# Mutating a nanobody against a MerR family regulator

The nanobody covered a mostly helical surface of its target, a MerR family transcriptional regulator from Lactobacillaceae. Aromatic and aliphatic side chains lay along this surface, together with a glycine and several charged residues, and the footprint extended into neighbouring loops.

Target sequence: MLKISEMAKLADTTRRTLIFYDEKDVFKPARKTSTGYRYYTYDQLYDLMFIRGLRSLDIPLDKITVSYTHL

Starting nanobody: QVQLVESGGGLAQAGGSLRLSCAASGRTSSLTLMAWFRQPPGKEREFVAAGMFDGGRTYYADSVKGRFTISRDNAKNTVYLQMNSLKPEDTAVYYCAAVRLNERKNSFTDPYWGQGTQVTVSS

Structure prediction before any mutation:
């Protein structure tokens, strides 16, 4: 699994963006520990790139549902 | 540069079907994501459907889920929108858009847009 900093680096984004996406239910970590640490799978990088692609088309964040971002 | 050309629009009756095509030409390598938007008469352009060029992920607006399907033909660099159970509310100009991953920066380009194709659904 990837820590939030590792996922952010691979997707050329920031930890703040990933936290914001989690809070908005747009893109959630595969695992969140009892102490609040976020972990992602490598397969989730594909989903994050898809979300980034949607955002580059100016699709509003609130129109992106969690059900397409969890695989 | 990339050129996108939509086709397959026209007249349909409510409950009918149409299939839109979006053909990409020019420098099409690294196109990553394709999307369909529509602009109803007198309204702002709205999202319809999107998919990864490799066919792995799709996403639909709630208003079209279960009725519209995005698909791809890799050999033709063409993306389709199969539109079933058409409603008068689906009347719009439909636009194809695409973005490319900039491999040097791991960022997406500004979108490429097609010219649009008219879809009219009568009751």
């Amino acid at each position: 699994m990837l820590k939030i900093s590792e996922m952010a680096k691979l997707a050329d984004t920031t930890r703040r963006t990933l936290i914001f996406y989690d809070e908005k239910d747009v893109f959630k970590p595969a695992r969140k520990t009892s102490t609040g640490y976020r972990y992602y799978t490598y397969d989730q990088l594909y989903d994050l790139m898809f979300i980034r692609g949607l955002r580059s088309l100016d699709i509003p964040l609130d129109k992106i549902t969690v059900s397409y971002t969890h695989l | 540069q990339v050129q996108l050309v939509e086709s397959g629009g026209g007249l349909a009756q409510a409950g009918g079907s149409l299939r839109l095509s979006c053909a990409a030409s020019g420098r099409t390598s690294s196109l990553t994501l394709m999307a369909w938007f529509r602009q109803p008469p007198g309204k702002e352009r709205e999202f319809v459907a999107a998919g990864m060029f490799d066919g792995g992920r799709t996403y639909y607006a709630d208003s079209v889920k279960g009725r519209f399907t995005i698909s791809r033909d890799n050999a033709k660099n063409t993306v389709y929108l199969q539109m079933n159970s058409l409603k008068p509310e689906d009347t719009a100009v439909y636009y194809c858009a695409a973005v490319r991953l900039n491999e040097r920066k791991n960022s997406f380009t500004d979108p490429y847009w097609g010219q649009g194709t008219q879809v009219t659904v009568s009751s």

All structures and outcomes here were computed, with each verdict resting on a score for the modelled interface and none on an experiment.

In the starting model, the binder's CDR2 lay over target Tyr46, Asp47 and Phe50, while its CDR3 covered target Met49, Arg52, Gly53, Ser56 and Leu57. Binder Leu33 in CDR1 bridged these patches, and framework residues Phe37 and Phe47 met target Ile59. Each trial mutated the best design so far, called the template, and was compared with it.

## Trial 1: L33R, L101V and S107Q

This variant scored far below the template and was dropped. Binder Leu33 had rested against target Phe50, Gly53, Leu54 and Leu57, and binder Leu101 against target Met49. The new complex could not be modelled reliably. Burying arginine's charge in that nonpolar patch was a likely cost, though the other mutations may have contributed.

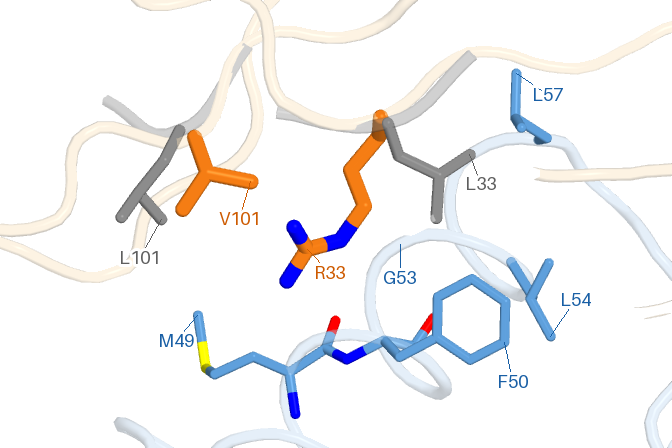
L33R and L101V laid onto the earlier pose near target Met49, Phe50 and Leu57, with old side chains gray, new ones orange and target residues blue. These views use one predicted model apiece and draw its polar contacts as dashes; some don't hold up in repeat predictions, and the text doesn't count them.

## Trial 2: A50M, G51K and R57Y

Predicted binding was weaker, so the template stayed. Binder Arg57 had formed a salt bridge with target Asp47, which tyrosine could not reproduce. The small binder residues Ala50 and Gly51 had grazed target Phe50, so longer side chains may have crowded it, but the variant's placement was too uncertain to tell.

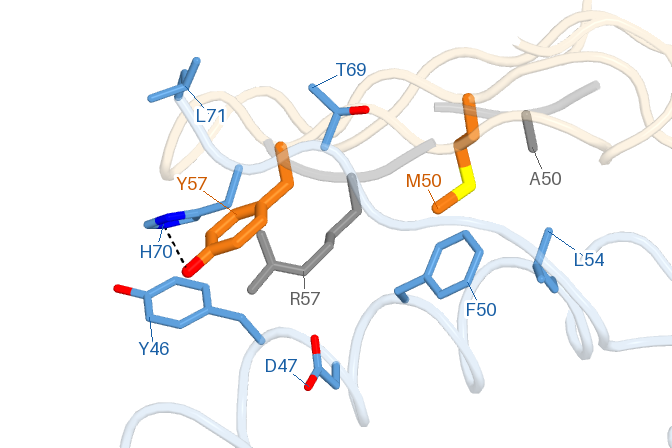
R57Y and A50M near target Tyr46, Asp47, Phe50 and Leu54.

## Trial 3: L33P, S107D and F108D

The design was inferior by the score and was set aside. No dependable binding geometry emerged. Binder Phe108 had covered target Met49, Arg52, Gly53 and Ser56, and a short, charged aspartate was probably a poor substitute for its ring. Proline may also have strained the CDR1 backbone.

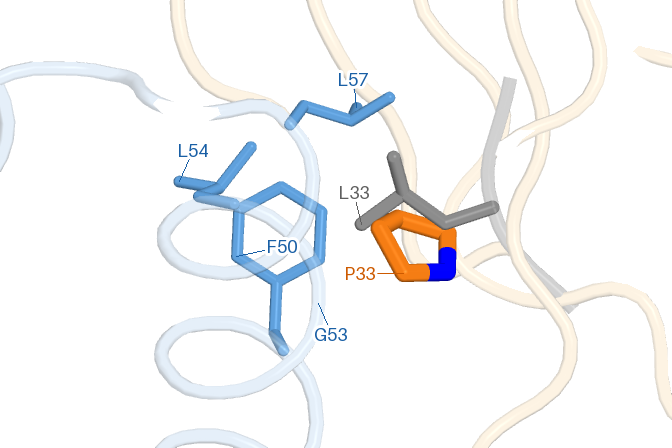
L33P beside target Phe50, Gly53, Leu54 and Leu57.

## Trial 4: L101I and S107A

These mutations scored about level with the template and were not retained. Binder Ile101 met target Met49 as leucine had, while binder position 107 exchanged a glancing contact with target Arg52 for one with Asp12. The serine hydroxyl seemed to contribute little.

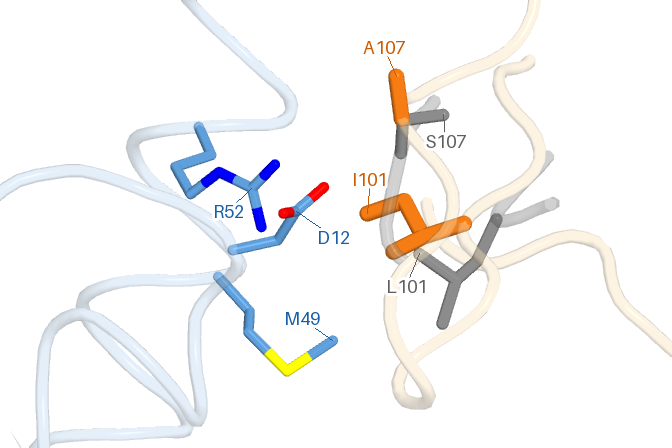
L101I and S107A with target Asp12, Met49 and Arg52.

## Trial 5: G56V and T58V

Predicted binding was essentially unchanged, and the template stood. Both valines only brushed the target. Elsewhere, binder Asp54 lost its hydrogen bond and packing with target Tyr46, and binder Leu33 left target Leu57. Perhaps in compensation, binder Met52 reached target Met49 and binder Arg57 added a salt bridge to target Asp43.

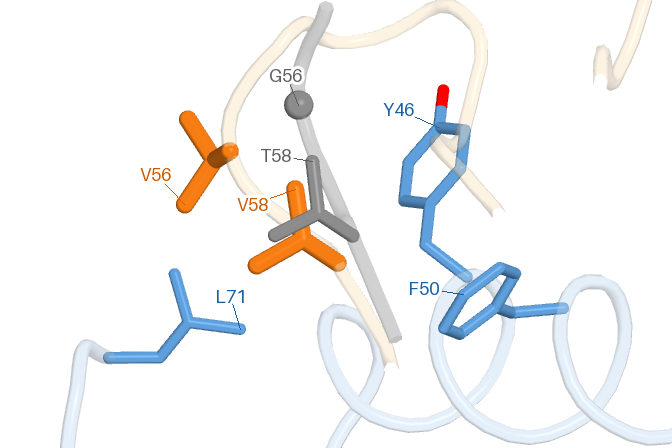
G56V and T58V near target Tyr46, Phe50 and Leu71.

## Trial 6: L33F and S107K

The pair scored below the template and was discarded. With no trustworthy model of the complex, the cause remained an inference. A rigid ring may have been too bulky for the space between target Phe50 and Leu57, or the new lysine may have been repelled by target Arg52.

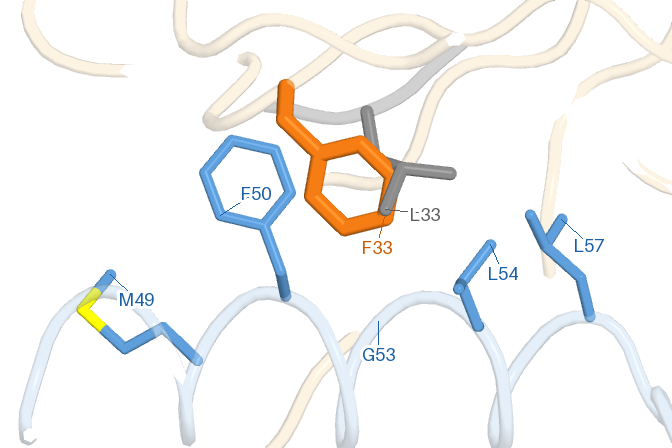
L33F among target Met49, Phe50, Gly53, Leu54 and Leu57.

## Trial 7: L33V and L101Y

Predicted binding was stronger, and this design became the template. Binder Val33 kept target Phe50, Gly53 and Leu57 but no longer reached Leu54, and binder Tyr101 lay against target Met49. Binder Tyr59 also gained target Ser67, while binder Arg57 lost target Leu71. Compact valine may have fitted the helix more comfortably, and aromatic rings often pair well with methionine, but neither mutation was tested alone.

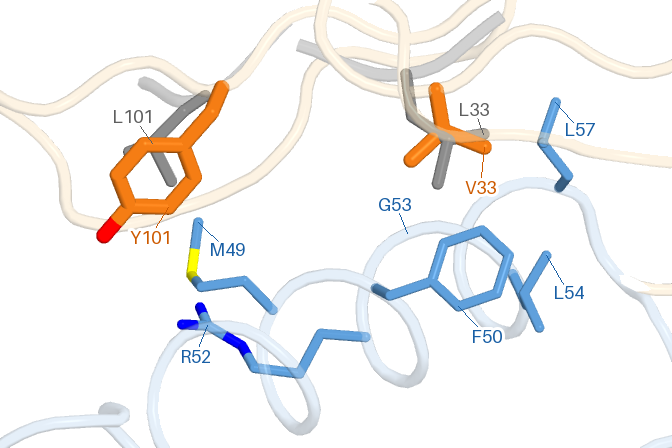
L33V and L101Y against target Met49, Phe50, Gly53 and Leu57.

## Trial 8: M52Y and R57W

This combination was far inferior by the score and went no further. Binder Met52 and Arg57 had both leaned on target Tyr46 and Phe50, and the variant could not be placed with confidence. Replacing these flexible chains with large rings plausibly overfilled the site, besides removing the charge that paired with target Asp47.

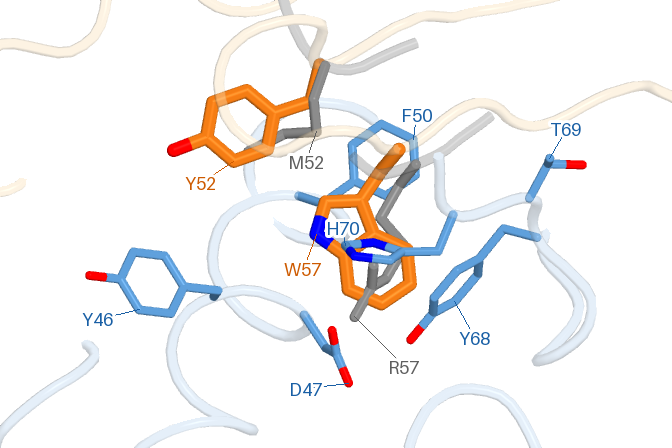
R57W and M52Y near target Tyr46, Asp47 and Phe50.

## Trial 9: V33T, Y59E and F108T

Predicted binding weakened, leaving the template in place. Binder Tyr59 had lain against target Phe50, Ile64 and Ser67, while binder Val33 and Phe108 shared target Gly53. Each mutation put a more polar group against a largely nonpolar surface, which may explain why no convincing complex was found.

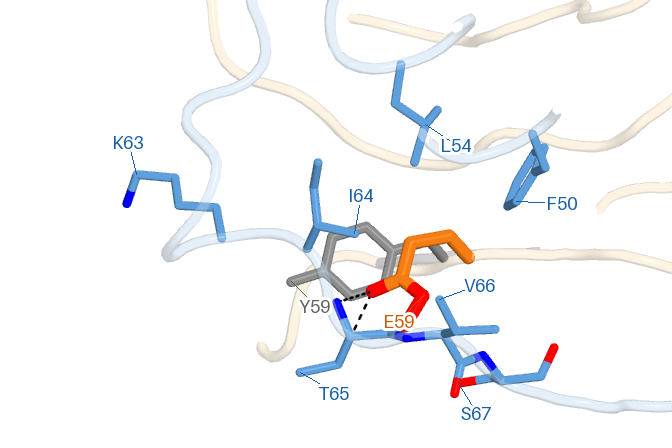
Y59E beside target Phe50, Leu54, Lys63 and Ile64.

## Trial 10: A35M, Y59K and S107T

The variant fell far below the template in score and was rejected. Its position on the target was unresolved. Lysine, like glutamate before it, would have brought a charge toward target Phe50 and Ile64. Methionine may also have lacked room where binder Ala35 had just reached target Leu57.

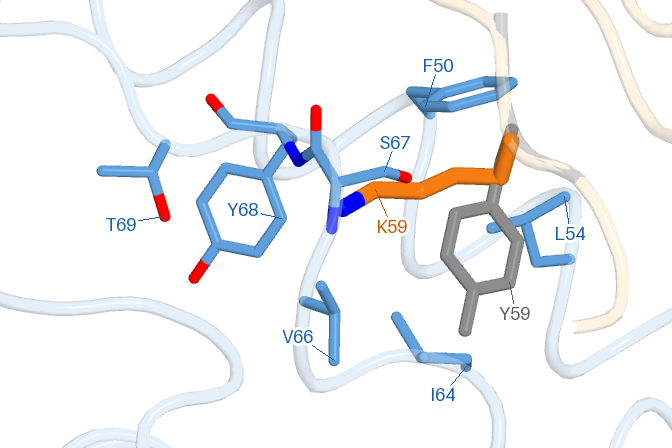
Y59K laid onto the earlier pose, near target Phe50, Leu54 and Ile64.

## Trial 11: G51A and R57H

The score hardly moved, and neither mutation was kept. Binder His57 still lay against target Tyr46 and Phe50, and it replaced the salt bridge to Asp47 with a hydrogen bond. Binder Ala50 gained packing with target Phe50, while binder Met52 and Asp54 lost target Tyr46. A hydrogen bond therefore seemed an adequate way to meet the target's aspartate.

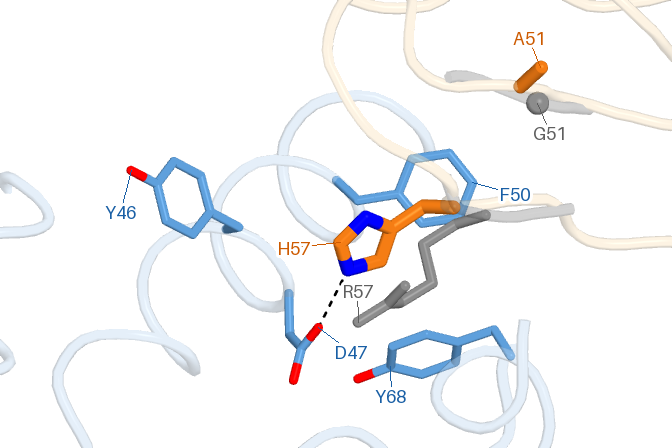
R57H and G51A with target Tyr46, Asp47 and Phe50.

## Trial 12: Y59L and T109S

This design was superior by the score and took over as the template. Binder Leu59 gave up tyrosine's hydrogen bonds to the backbone of target Lys63 and Ile64, along with the Ser67 contact, and settled among target Phe50, Leu54 and Ile64. Binder Ser109 only skimmed target Ser56. Better hydrophobic fit at binder position 59 was the likelier explanation, although the mutations were not separated.

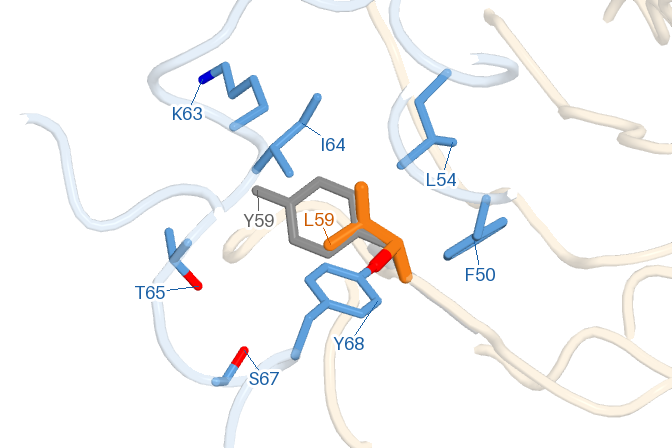
Y59L among target Phe50, Leu54, Lys63 and Ile64.

## Trial 13: T58L and S107R

Predicted binding stayed about the same, so the template was unchanged. Binder Leu58 picked up target Thr69 with no evident benefit, and binder Arg107 remained at the fringe of target Arg52. This tolerance of a positive charge made L33F the more likely cause of the loss in trial 6.

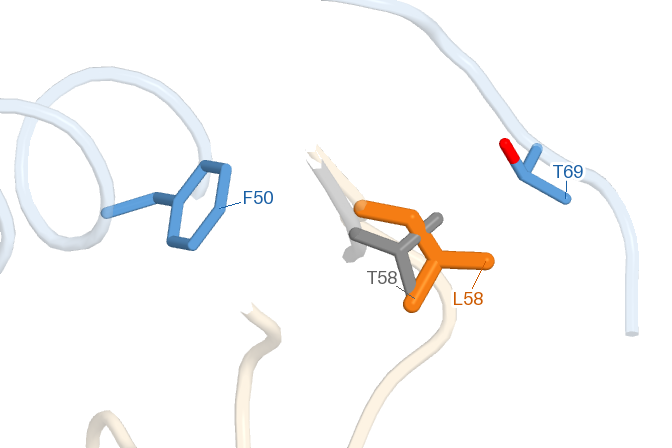
T58L near target Phe50 and Thr69.

## Trial 14: M34S and M52S

The result was comparable to the template and was not carried forward. Binder position 34 had no lasting target contact before or after. Binder Ser52 kept target Phe50, but both it and binder Asp54 let go of target Tyr46, as binder Arg57 gained a salt bridge to target Asp43. Methionine's bulk appeared dispensable here.

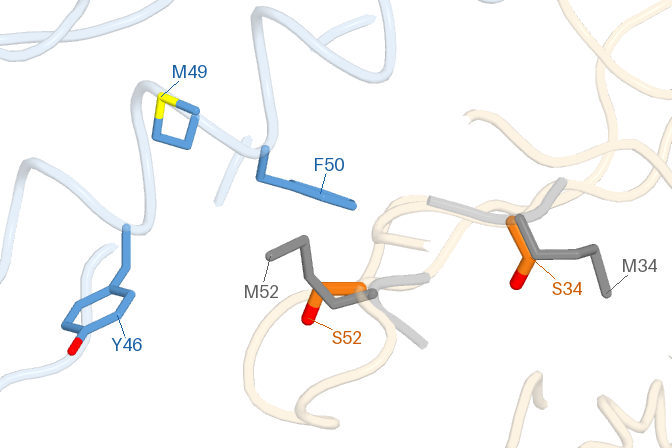
M52S and M34S with target Tyr46, Met49 and Phe50.

## Trial 15: D54Y and V99K

Predicted binding was much weaker, and the template held. Binder Lys99 hydrogen-bonded to the backbone of target Ser56 but lost valine's contact with Gly53, and binder Pro111 came off target Leu57. Binder Tyr54 and Met52 lost target Tyr46, and new contacts with target Asp43 and Ser67 did not compensate. Since binder Asp54 had disengaged harmlessly before, the lysine beside target Leu57 was the stronger suspect.

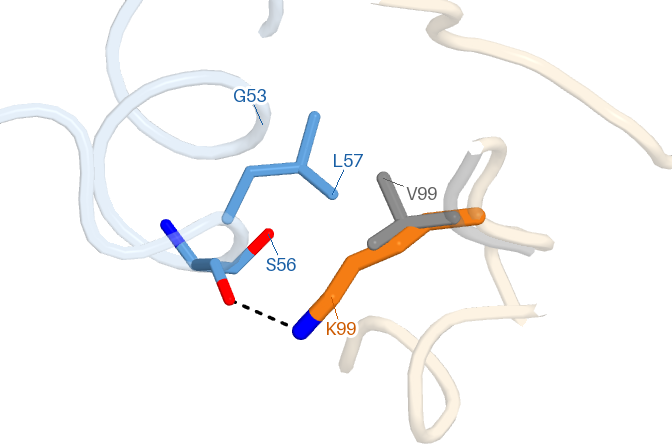
V99K beside target Gly53, Ser56 and Leu57.

## Trial 16: S29F, F53W and G56K

The variant scored above the template and replaced it. Binder Trp53 only grazed target Met49, and binder Phe29 and Lys56 made no persistent contact, so direct interactions did not explain the gain. The effect may have been indirect: binder Ala50 closed onto target Phe50, and binder Arg57 added packing with target Asp47 and a salt bridge to Asp43. Meanwhile, binder Val33 lost target Leu57 and binder Asp54 lost target Tyr46.

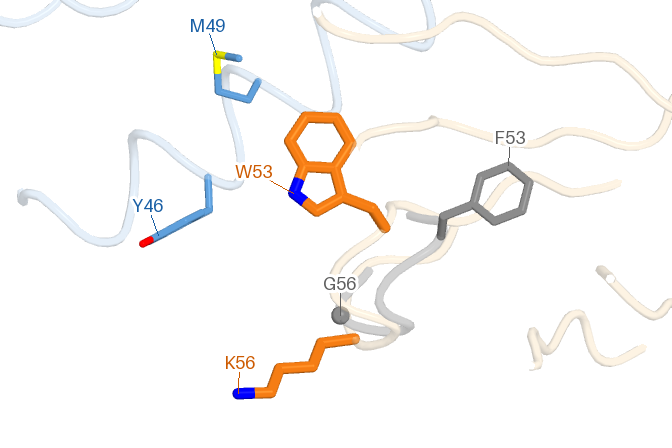
G56K and F53W near target Tyr46 and Met49.

## Trial 17: G51P and V99M

By the score this pair was far inferior, and it was dropped. The nanobody shifted on the target. Binder Met99 lacked valine's contact with target Ser56, and binder Val33, Met52 and Arg57 lost target Gly53, Tyr46 and Asp43, respectively, although some new packing formed. Either a proline distorting CDR2 or the longer methionine could have displaced the binder.

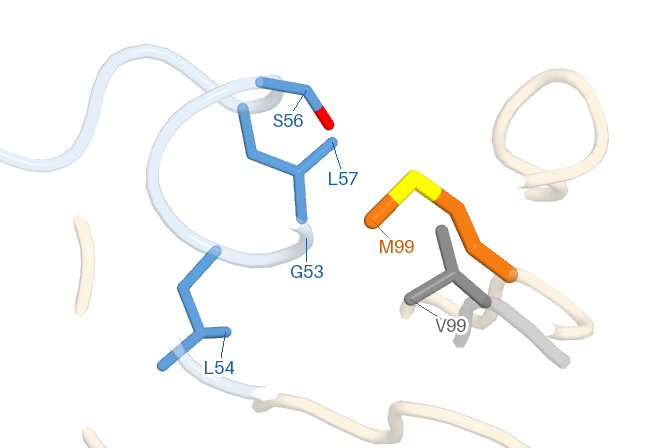
V99M near target Gly53, Leu54, Ser56 and Leu57, with the old binder laid onto the new pose.

## Trial 18: R57K, N106Y and P111Q

These mutations scored far below the template and were not adopted. Binder Asn106 had hydrogen-bonded to target Arg52 and the backbone of Leu10, whereas tyrosine made only faint contacts. Binder Lys57 kept the salt bridge to target Asp47 but lost Asp43, and binder Gln111 stayed on target Leu57 while bonding to the Ser56 backbone. Losing the asparagine's network was plausibly costly, even though binder Asp54 regained target Tyr46.

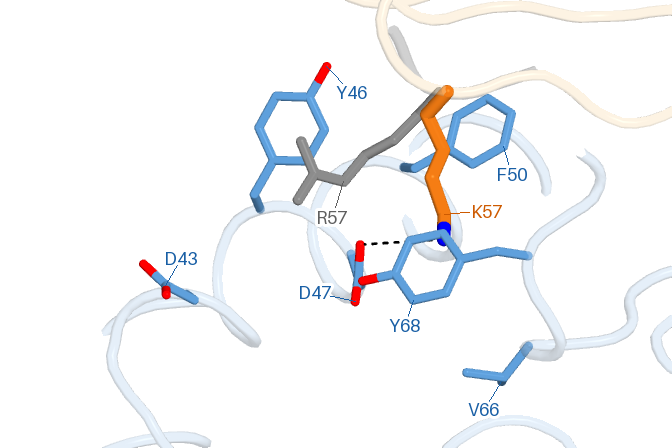
R57K with target Asp43, Tyr46, Asp47 and Phe50.

## The resulting design and what the target favored

The best design came from trial 16 and carried S29F, L33V, F53W, G56K, Y59L, L101Y and T109S. Its predicted binding was far stronger than that of the starting nanobody, and its interface was modelled with confidence.

Final nanobody: QVQLVESGGGLAQAGGSLRLSCAASGRTFSLTVMAWFRQPPGKEREFVAAGMWDGKRTLYADSVKGRFTISRDNAKNTVYLQMNSLKPEDTAVYYCAAVRYNERKNSFSDPYWGQGTQVTVSS

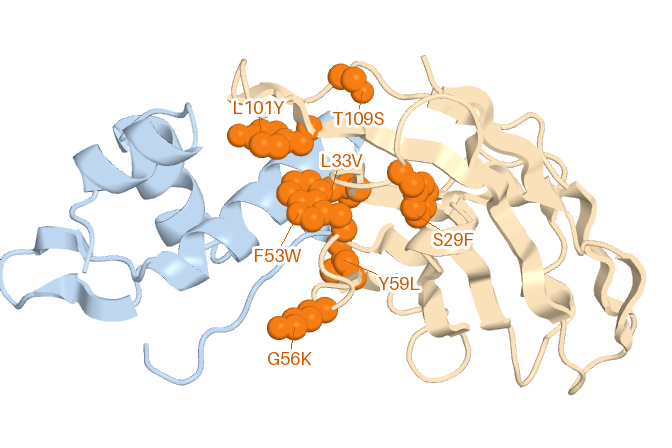
The whole final complex, with the target pale blue, the binder pale orange and side chains that differ from the start as orange spheres.

The predictions favored modest aliphatic side chains over the target's nonpolar strip of Phe50, Gly53, Leu54, Leu57 and Ile64, supplied by binder Val33, Leu59 and Val99. Beside them, the binder's aromatic Tyr101 and Phe108 covered target Met49, its Pro111 met target Leu57, and its framework phenylalanines held target Ile59.

At the edges, the predictions favored matched polar partners. Binder Arg57 paired with target Asp43 and Asp47, with histidine tolerated in an earlier template, and binder Asn106 bonded to target Leu10 and Arg52. Binder positions 58 and 107 seemed permissive, and the hydrogen bond from binder Asp54 appeared expendable.

Because mutations always came in groups, the warnings remained inferences. On the binder, the predictions favored avoiding charge at positions 33, 59, 99 and 108, long or bulky side chains at 33 and 99, proline at 33 and 51, and large aromatic rings at 52, 57 and 106.